The binder covers an extended surface on the ATPase component of a bacterial ABC-type multidrug transport system. This surface consists largely of β-strands, whose backbones offer hydrogen bonds and whose hydrophobic side chains lie among polar and charged neighbours.

Target sequence, possibly a single domain of the protein: MSREARLYVLDEPIGGVDPAARDYILNTIINNYPPTSTVLISTHLISDIEPILDEIIFLKDGKVVRQGNVDDIRYESGESIDQLFRQEFKA

Starting sequence of the 69-residue minibinder: PRVRIDRRSPEAVIVLEPDDDDEAIREAARQALEFLGVKADEETIEKVASVFRKAARGERMKVYISRPN

Modelled complex:
Amino acid sequence: MSREARLYVLDEPIGGVDPAARDYILNTIINNYPPTSTVLISTHLISDIEPILDEIIFLKDGKVVRQGNVDDIRYESGESIDQLFRQEFKA
Amino acid sequence: PRVRIDRRSPEAVIVLEPDDDDEAIREAARQALEFLGVKADEETIEKVASVFRKAARGERMKVYISRPN
Repeated sequence: MSREARLYVLDEPIGGVDPAARDYILNTIINNYPPTSTVLISTHLISDIEPILDEIIFLKDGKVVRQGNVDDIRYESGESIDQLFRQEFKA
Repeated sequence: PRVRIDRRSPEAVIVLEPDDDDEAIREAARQALEFLGVKADEETIEKVASVFRKAARGERMKVYISRPN
């Protein structure tokens, strides 16, 4: 049996959103996509979404500079995803 | 794989199947990166495609992808 998978690509889904509304949008991402789907999220507001992430891909100049499982990366580096992002991109 | 992109929408939808071949998965990854405005080389497209392959095999993930600026 073929089992299709849906992958949703979101471009700055919480960018420009009022801080009070960001929790609502994050809950929408968590709850309104099918539980059998994958969500690929691009945003500059990484600390807001870090609690829901499973994997990351850091791109710099169109190249992958870090990729992997969030739990593994935090364990191995001792740093949050937000801290690693700031180190890589001086944000 | 079926790709639905509306340039005025913050969302693109990609439908993947477990038996999609590697070239099809790579093309879907390329289109996703284009939707995000990323000019990626083939090596980068391949690394993103590995995530798409996991999704096609049934993994369910929340994945962050950064963009320069």

The binder's second strand pairs with the target around Leu7 and Val9, while its third runs between the target strands carrying Val39 and Ile57. Its two helices add side-chain contacts. All structures, and all gains, losses and neutral effects, are computational estimates rather than measurements. Each mutant is made from and compared with the baseline, the best design so far. Residues belong to the binder unless assigned to the target.

## Mutant 1

The predicted effect of tyrosine in place of Val13 and histidine in place of Val15 on binding is neutral. On the second strand, Tyr13 keeps the contact with target Tyr8 and reaches target Arg6, while His15 leaves that arginine and hydrogen-bonds to target Glu4. The exchanges appear to balance, and the baseline stands.

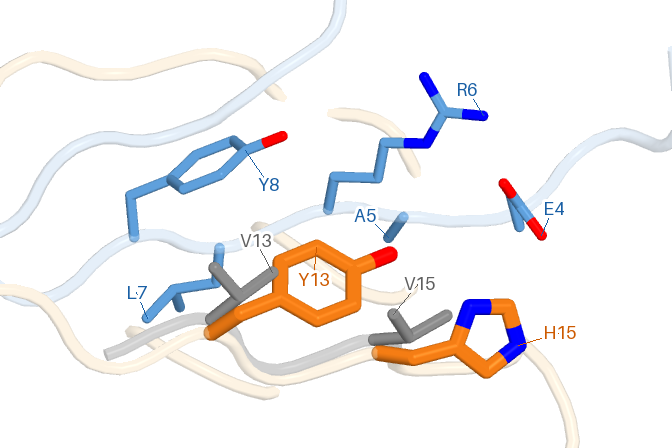
Tyrosine in place of Val13 and histidine in place of Val15, with old side chains gray, new ones orange, and target residues, including Glu4, Arg6 and Tyr8, blue. Throughout, dashed lines are the polar contacts of just the one model drawn; the text counts only contacts that most of the models share.

## Mutant 2

The mutant with methionine in place of Phe52 and proline in place of Ile65 looks, in prediction, like a large step backward. No reliable bound structure emerges. Ile65 ordinarily pairs with the backbone of target Ile41, and proline, lacking an amide hydrogen, plausibly disrupts this third-strand pairing. Losing Phe52, which rests against target Leu7 and Leu40, may also contribute.

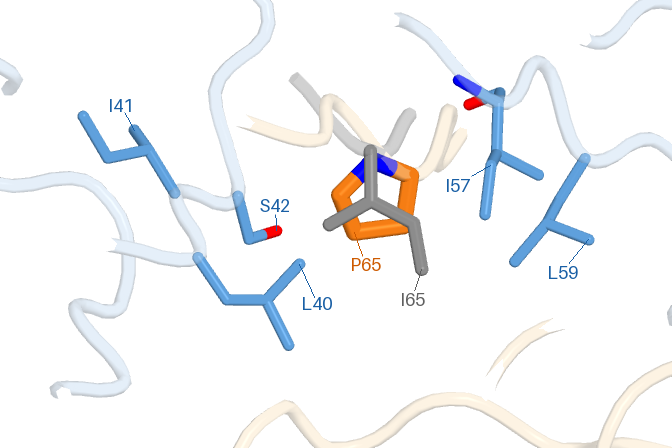
Proline in place of Ile65, with target Leu40, Ile41, Ser42, Ile57 and Leu59.

## Mutant 3

With tyrosine in place of Ala12, histidine in place of Lys62 and tyrosine in place of Ile65, the binder is expected to bind far less tightly. Strand pairing survives at all three sites, and Tyr12 and His62 add contacts. Tyr65, however, loses target Leu40 and a hydrogen bond to target Ser42, suggesting that its ring fits this largely aliphatic site poorly.

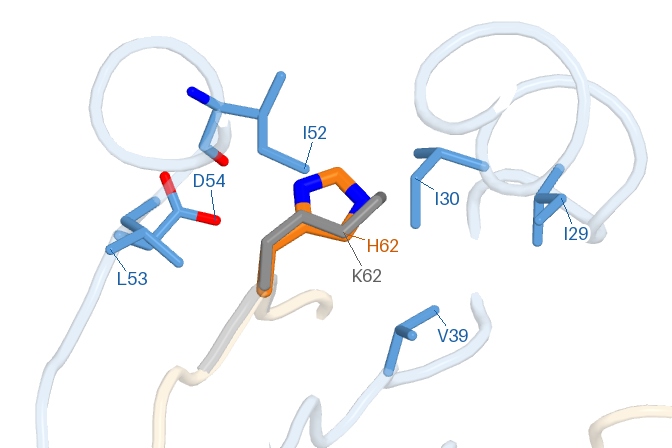
Histidine in place of Lys62, with target Ile30, Val39, Ile52 and Asp54.

## Mutant 4

The thing to know about glutamate in place of Ala12, lysine in place of Leu16 and proline in place of Lys39 is that together they weaken the modelled interaction. Positions 12 and 16 lose their backbone bonds to target Val9 and Ala5, and Pro10 loses its bond to target Asp11. Charges beside this hydrophobic stretch may dislodge the second strand. Position 39 remains peripheral.

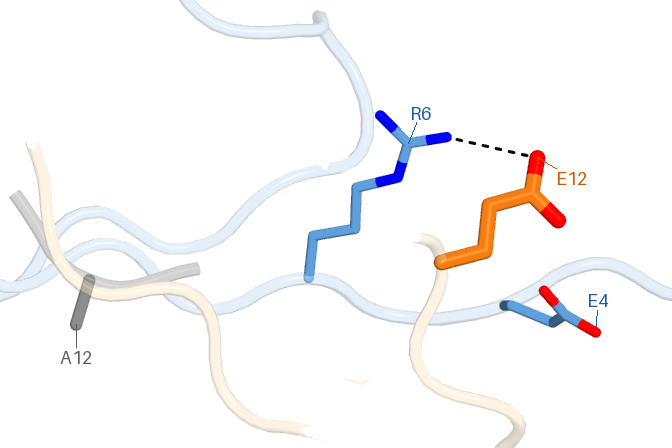
Glutamate in place of Ala12, with the old binder overlaid on the new pose and target Glu4 and Arg6 drawn.

## Mutant 5

Our model suggests that phenylalanine in place of Leu16 and leucine in place of Ile65 enhance recognition of the target. Just beyond the second strand, Phe16 keeps its backbone bond and lays its larger side chain against target Ala5, Arg6 and Leu7. Leu65 preserves the aliphatic contacts with target Leu40, Ile57 and Leu59. Added burial may explain the gain, although neither change is tested alone. Both enter the baseline.

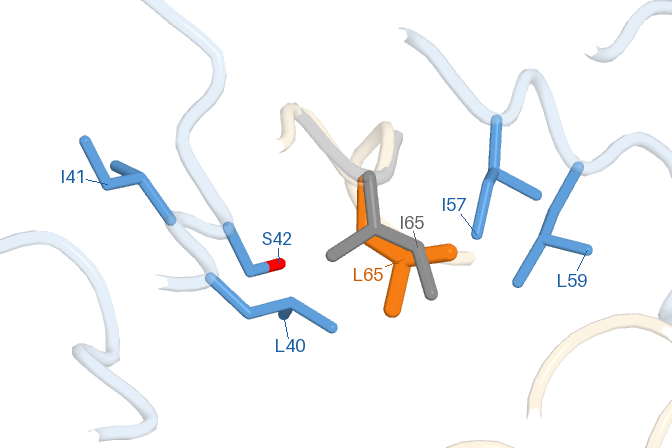
Leucine in place of Ile65, with target Leu40, Ile57 and Leu59.

## Mutant 6

Predicted affinity goes down with proline in place of Asp41, lysine in place of Leu65 and tyrosine in place of Ser66. Pro41 removes a loop salt bridge to target Lys63. Lys65 hydrogen-bonds to target Ser42 but leaves target Leu40 and Ile57, probably a poor trade in hydrophobic surroundings. Tyr66 reaches target His44 and Phe85 while giving up target Phe58.

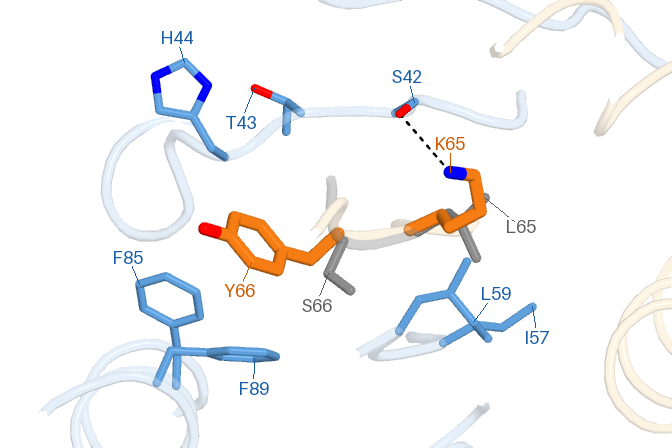
Lysine in place of Leu65 and tyrosine in place of Ser66, with target Ser42, His44, Ile57, Leu59 and Phe85.

## Mutant 7

The computed effect of methionine in place of Leu36, isoleucine in place of Lys39 and isoleucine in place of Val51 is negative. In the first helix, Met36 trades target Ser42 for Leu40. Ile39 makes no lasting contact, and Ile51 settles against target Ile57. These modest shifts do not clearly explain the decline.

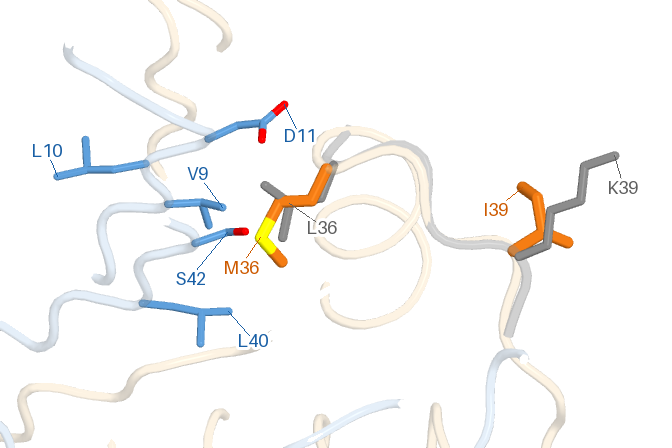
Methionine in place of Leu36 and isoleucine in place of Lys39, with target Val9, Asp11, Leu40 and Ser42.

## Mutant 8

The mutant with lysine in place of Pro10 and methionine in place of both Leu36 and Ala55 looks like a major step backward in the predictions. Lys10 loses the backbone bond to target Asp11, and Met36 also leaves that aspartate, while Met55 retains the contacts of alanine. This end of the second strand may therefore be loosened.

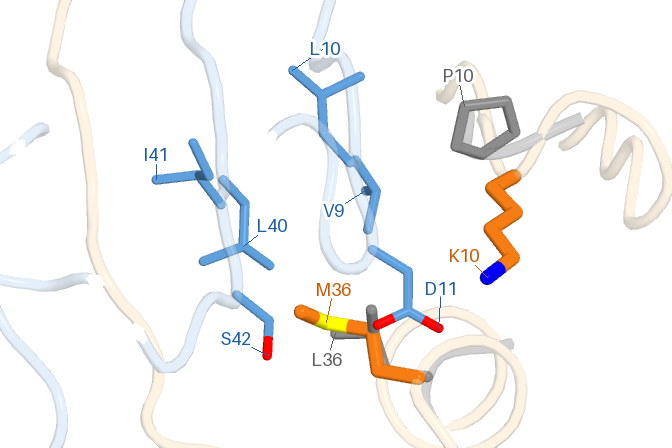
Methionine in place of Leu36 and lysine in place of Pro10, with target Val9, Asp11 and Leu40.

## Mutant 9

With glycine in place of Pro10, arginine in place of Lys62 and alanine in place of Tyr64, the binder is expected to bind more tightly. Gly10 keeps the bond to target Asp11, and Arg62 adds one to the backbone of target Ser37. Ala64 sheds most of the tyrosine's packing, yet Leu65 and Ser66 now pair with the backbones of target Thr43 and Leu59. A smaller side chain may let the third strand seat more fully. All three changes are carried forward.

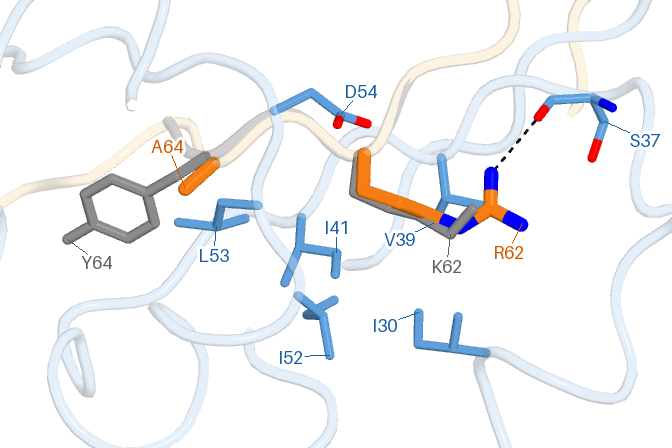
Arginine in place of Lys62 and alanine in place of Tyr64, with target Ile30, Ser37, Val39 and Leu53.

## Mutant 10

The main point about alanine in place of Lys47, phenylalanine in place of Ala64 and aspartate in place of Ser66 is that they greatly weaken the predicted interaction. Ala47 scarcely reaches target Val64 and Gln67, both of which the lysine engages. Phe64 regains broad packing, but Asp66 loses the backbone pairing with target Leu59. Its charge also sits among target Phe58, Phe85 and Phe89, where shedding water is probably costly.

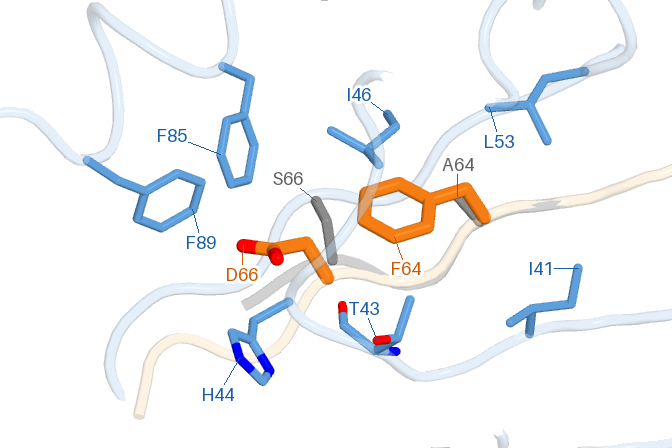
Phenylalanine in place of Ala64 and aspartate in place of Ser66, with target Ile46, Leu53, Phe85 and Phe89.

## Mutant 11

Our model suggests that leucine in place of both Lys47 and Glu59, with alanine in place of Met61, does not appreciably affect recognition. Leu47 exchanges a hydrogen bond for wider packing, and Leu59 loses the bond to target Thr38. Ala61 keeps its backbone bonds to target Thr38 and Val39, which may matter more than the side chain there. The baseline is unchanged.

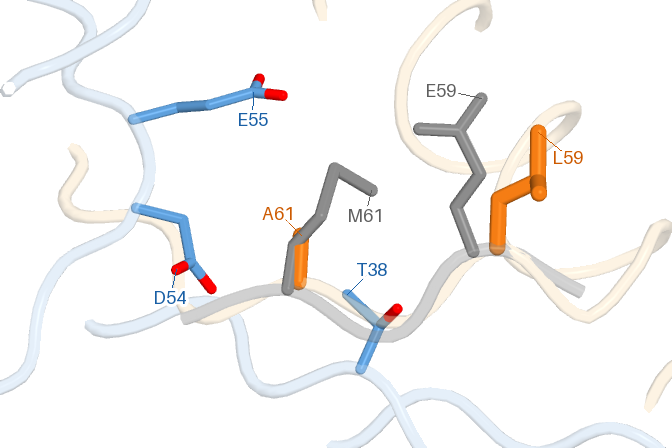
Alanine in place of Met61 and leucine in place of Glu59, with target Thr38, Asp54 and Glu55.

## Mutant 12

Predicted affinity falls sharply with valine in place of Leu36, tyrosine in place of Phe52 and glycine in place of Pro68. The shorter Val36 no longer reaches target Val9, and Tyr52 brings a hydroxyl to the hydrophobic site at target Leu7. Gly68 gains a backbone bond but leaves target Phe89. Salt bridges to target Asp11 and Lys63 also disappear, so several causes are plausible.

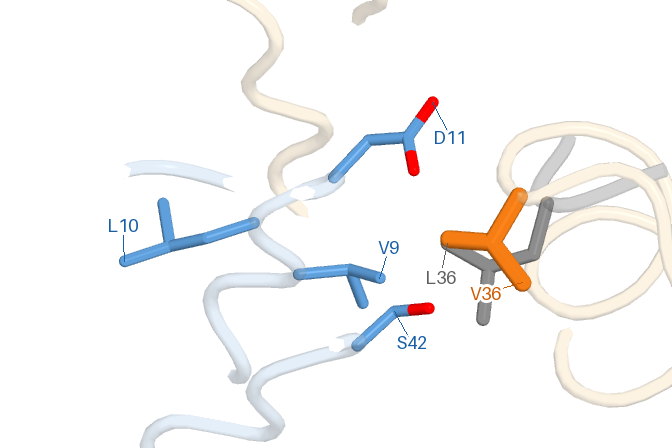
Valine in place of Leu36, with target Val9, Asp11 and Ser42.

## Mutant 13

The modelled effect of phenylalanine in place of both Leu36 and Pro68, with histidine in place of Met61, is negative. Each gains contacts: Phe36 with target Leu40, His61 with target Glu55, and Phe68 with target Phe85. Meanwhile, Ala12 stops packing against target Val9 and Arg60 loses contacts with target Pro35 and Thr36, so the new rings may displace their neighbours.

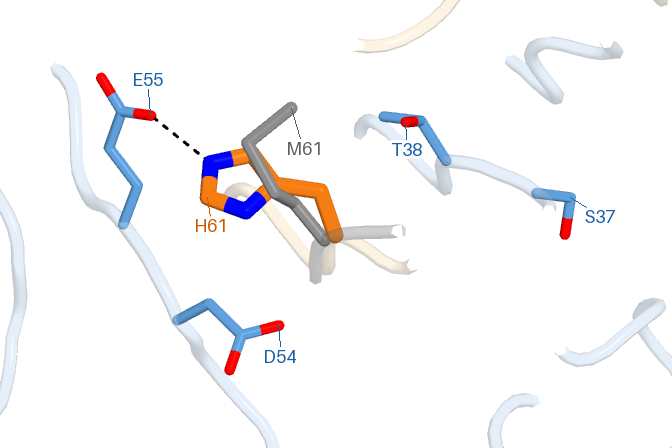
Histidine in place of Met61, with target Ser37, Thr38, Asp54 and Glu55.

## Mutant 14

The mutant with tyrosine in place of Phe16, alanine in place of Val51 and arginine in place of Pro68 looks like a step backward in the model. Tyr16 holds target Ala5 but loses target Arg6 and Leu7, perhaps because its hydroxyl resists burial. Ala51 stays marginal, and a new hydrogen bond from Arg68 to the backbone of target Phe89 apparently fails to compensate.

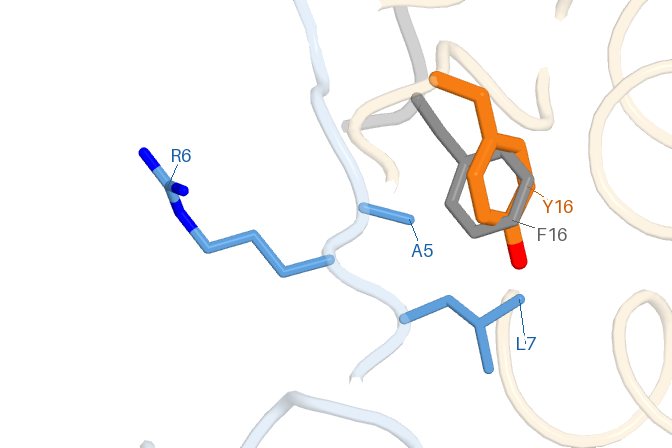
Tyrosine in place of Phe16, with target Ala5, Arg6 and Leu7.

## Mutant 15

With tyrosine in place of Ala12 and lysine in place of Arg60, the binder is expected to bind about as tightly. Tyr12 preserves both pairing and packing with target Val9, which suggests that it is not the main problem in mutant 3. Lys60 lets go of target Pro35 and Thr36 at little apparent cost. Neither change is kept.

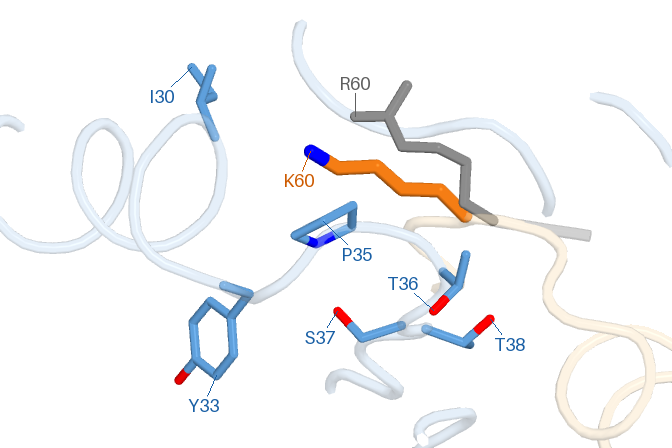
Lysine in place of Arg60, with target Pro35, Thr36 and Ser37.

## Mutant 16

The thing to know about glutamine in place of Leu36 and isoleucine in place of Thr44 is that they weaken the computed interaction. Gln36 hydrogen-bonds to the backbone of target Leu10 but puts a polar side chain against target Val9. In the second helix, Ile44 lacks the hydroxyl that bonds to target Gly62. Either reversal of polarity could be responsible.

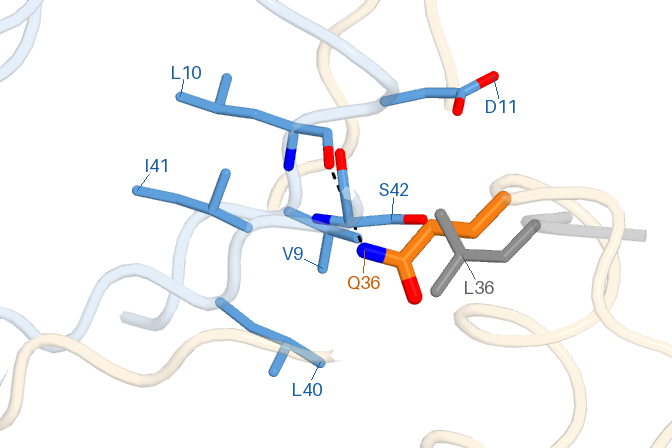
Glutamine in place of Leu36, with target Val9, Leu10, Asp11 and Ser42.

## Mutant 17

Our model suggests that arginine in place of Lys47, proline in place of Arg60 and alanine in place of Ser66 enhance recognition. Arg47 both packs against and hydrogen-bonds to target Gln67. Pro60 gives up a hydrogen bond but lies along the target loop from Pro35 to Ser37. Ala66 retains the serine's contacts, and its methyl group may better suit target Ile46, Phe58 and Phe85. The three join the baseline together.

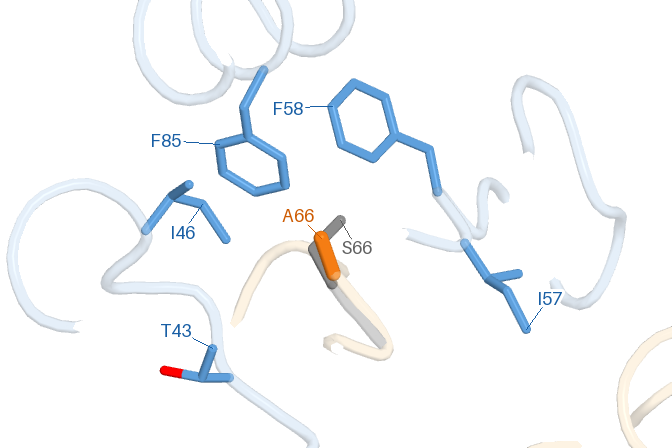
Alanine in place of Ser66, with target Ile46, Phe58 and Phe85.

## Mutant 18

Predicted affinity stays about the same with tryptophan in place of Val15, methionine in place of Phe16 and serine in place of Arg67. Trp15 finds no new partners, and Met16 still covers target Leu7. Ser67 loses the salt bridge to target Asp11 but remains paired with target Thr43, suggesting that the bridge is dispensable here. The baseline stands.

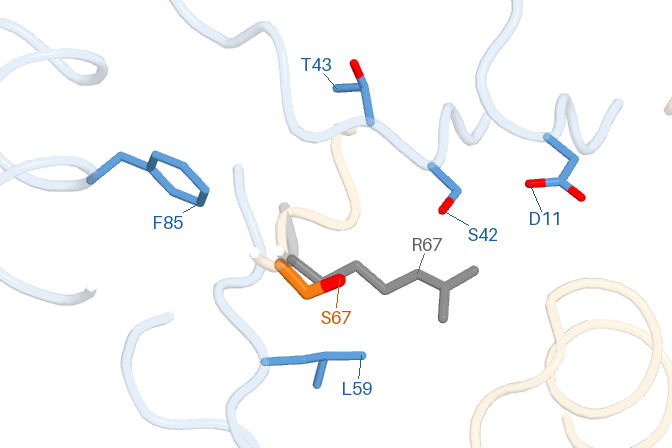
Serine in place of Arg67, with target Asp11, Ser42, Thr43 and Leu59.

## Mutant 19

The predicted effect of leucine in place of Glu11, isoleucine in place of Val51 and tryptophan in place of Ala56 is neutral. Leu11 trades contact with target Leu10 and a hydrogen bond to target Tyr33 for packing against target Tyr8. The two helical positions only graze the target, before and after. None of these changes is kept.

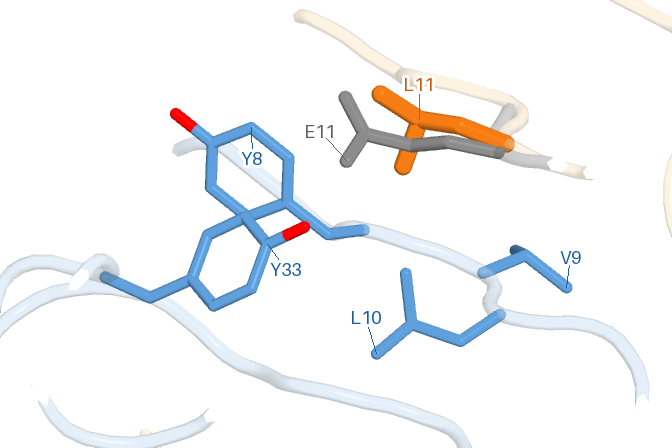
Leucine in place of Glu11, with target Tyr8, Leu10 and Tyr33.

## The resulting interface

The best design is mutant 17, which includes the changes from mutants 5 and 9 and is predicted to bind far better than the starting design.

Final sequence: PRVRIDRRSGEAVIVFEPDDDDEAIREAARQALEFLGVKADEETIERVASVFRKAARGEPMRVALARPN

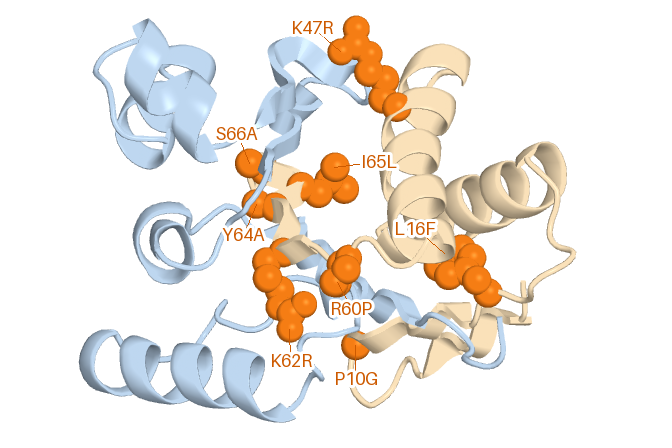
The final complex, with the target pale blue, the binder pale orange, and side chains that differ from the start as orange spheres.

Because every mutant combines changes, preferences at single positions are inferences. Above all, the predictions favor intact backbone pairing along binder positions 10 to 16 and 61 to 67. In the first stretch, they favor glycine or proline at 10 and a hydrophobic residue at 16, phenylalanine or methionine, that reaches target Leu7. In the second, they favor arginine at 62 for hydrogen bonds to the target backbone, and an aliphatic leucine at 65 flanked by alanines. Around these strands, the favored design keeps Leu36 and Phe52 against hydrophobic target residues, Thr44 and Arg47 for hydrogen bonds, and Pro60 along the target loop. Positions 11, 13, 15 and 56 appear more permissive.

The predictions disfavor combinations that put proline, tyrosine or lysine at 65, introduce charge at 10, 12, 16 or 66, or replace Leu36. On this surface, extra side-chain contacts appear to be worth less than side chains that let the strands pair fully.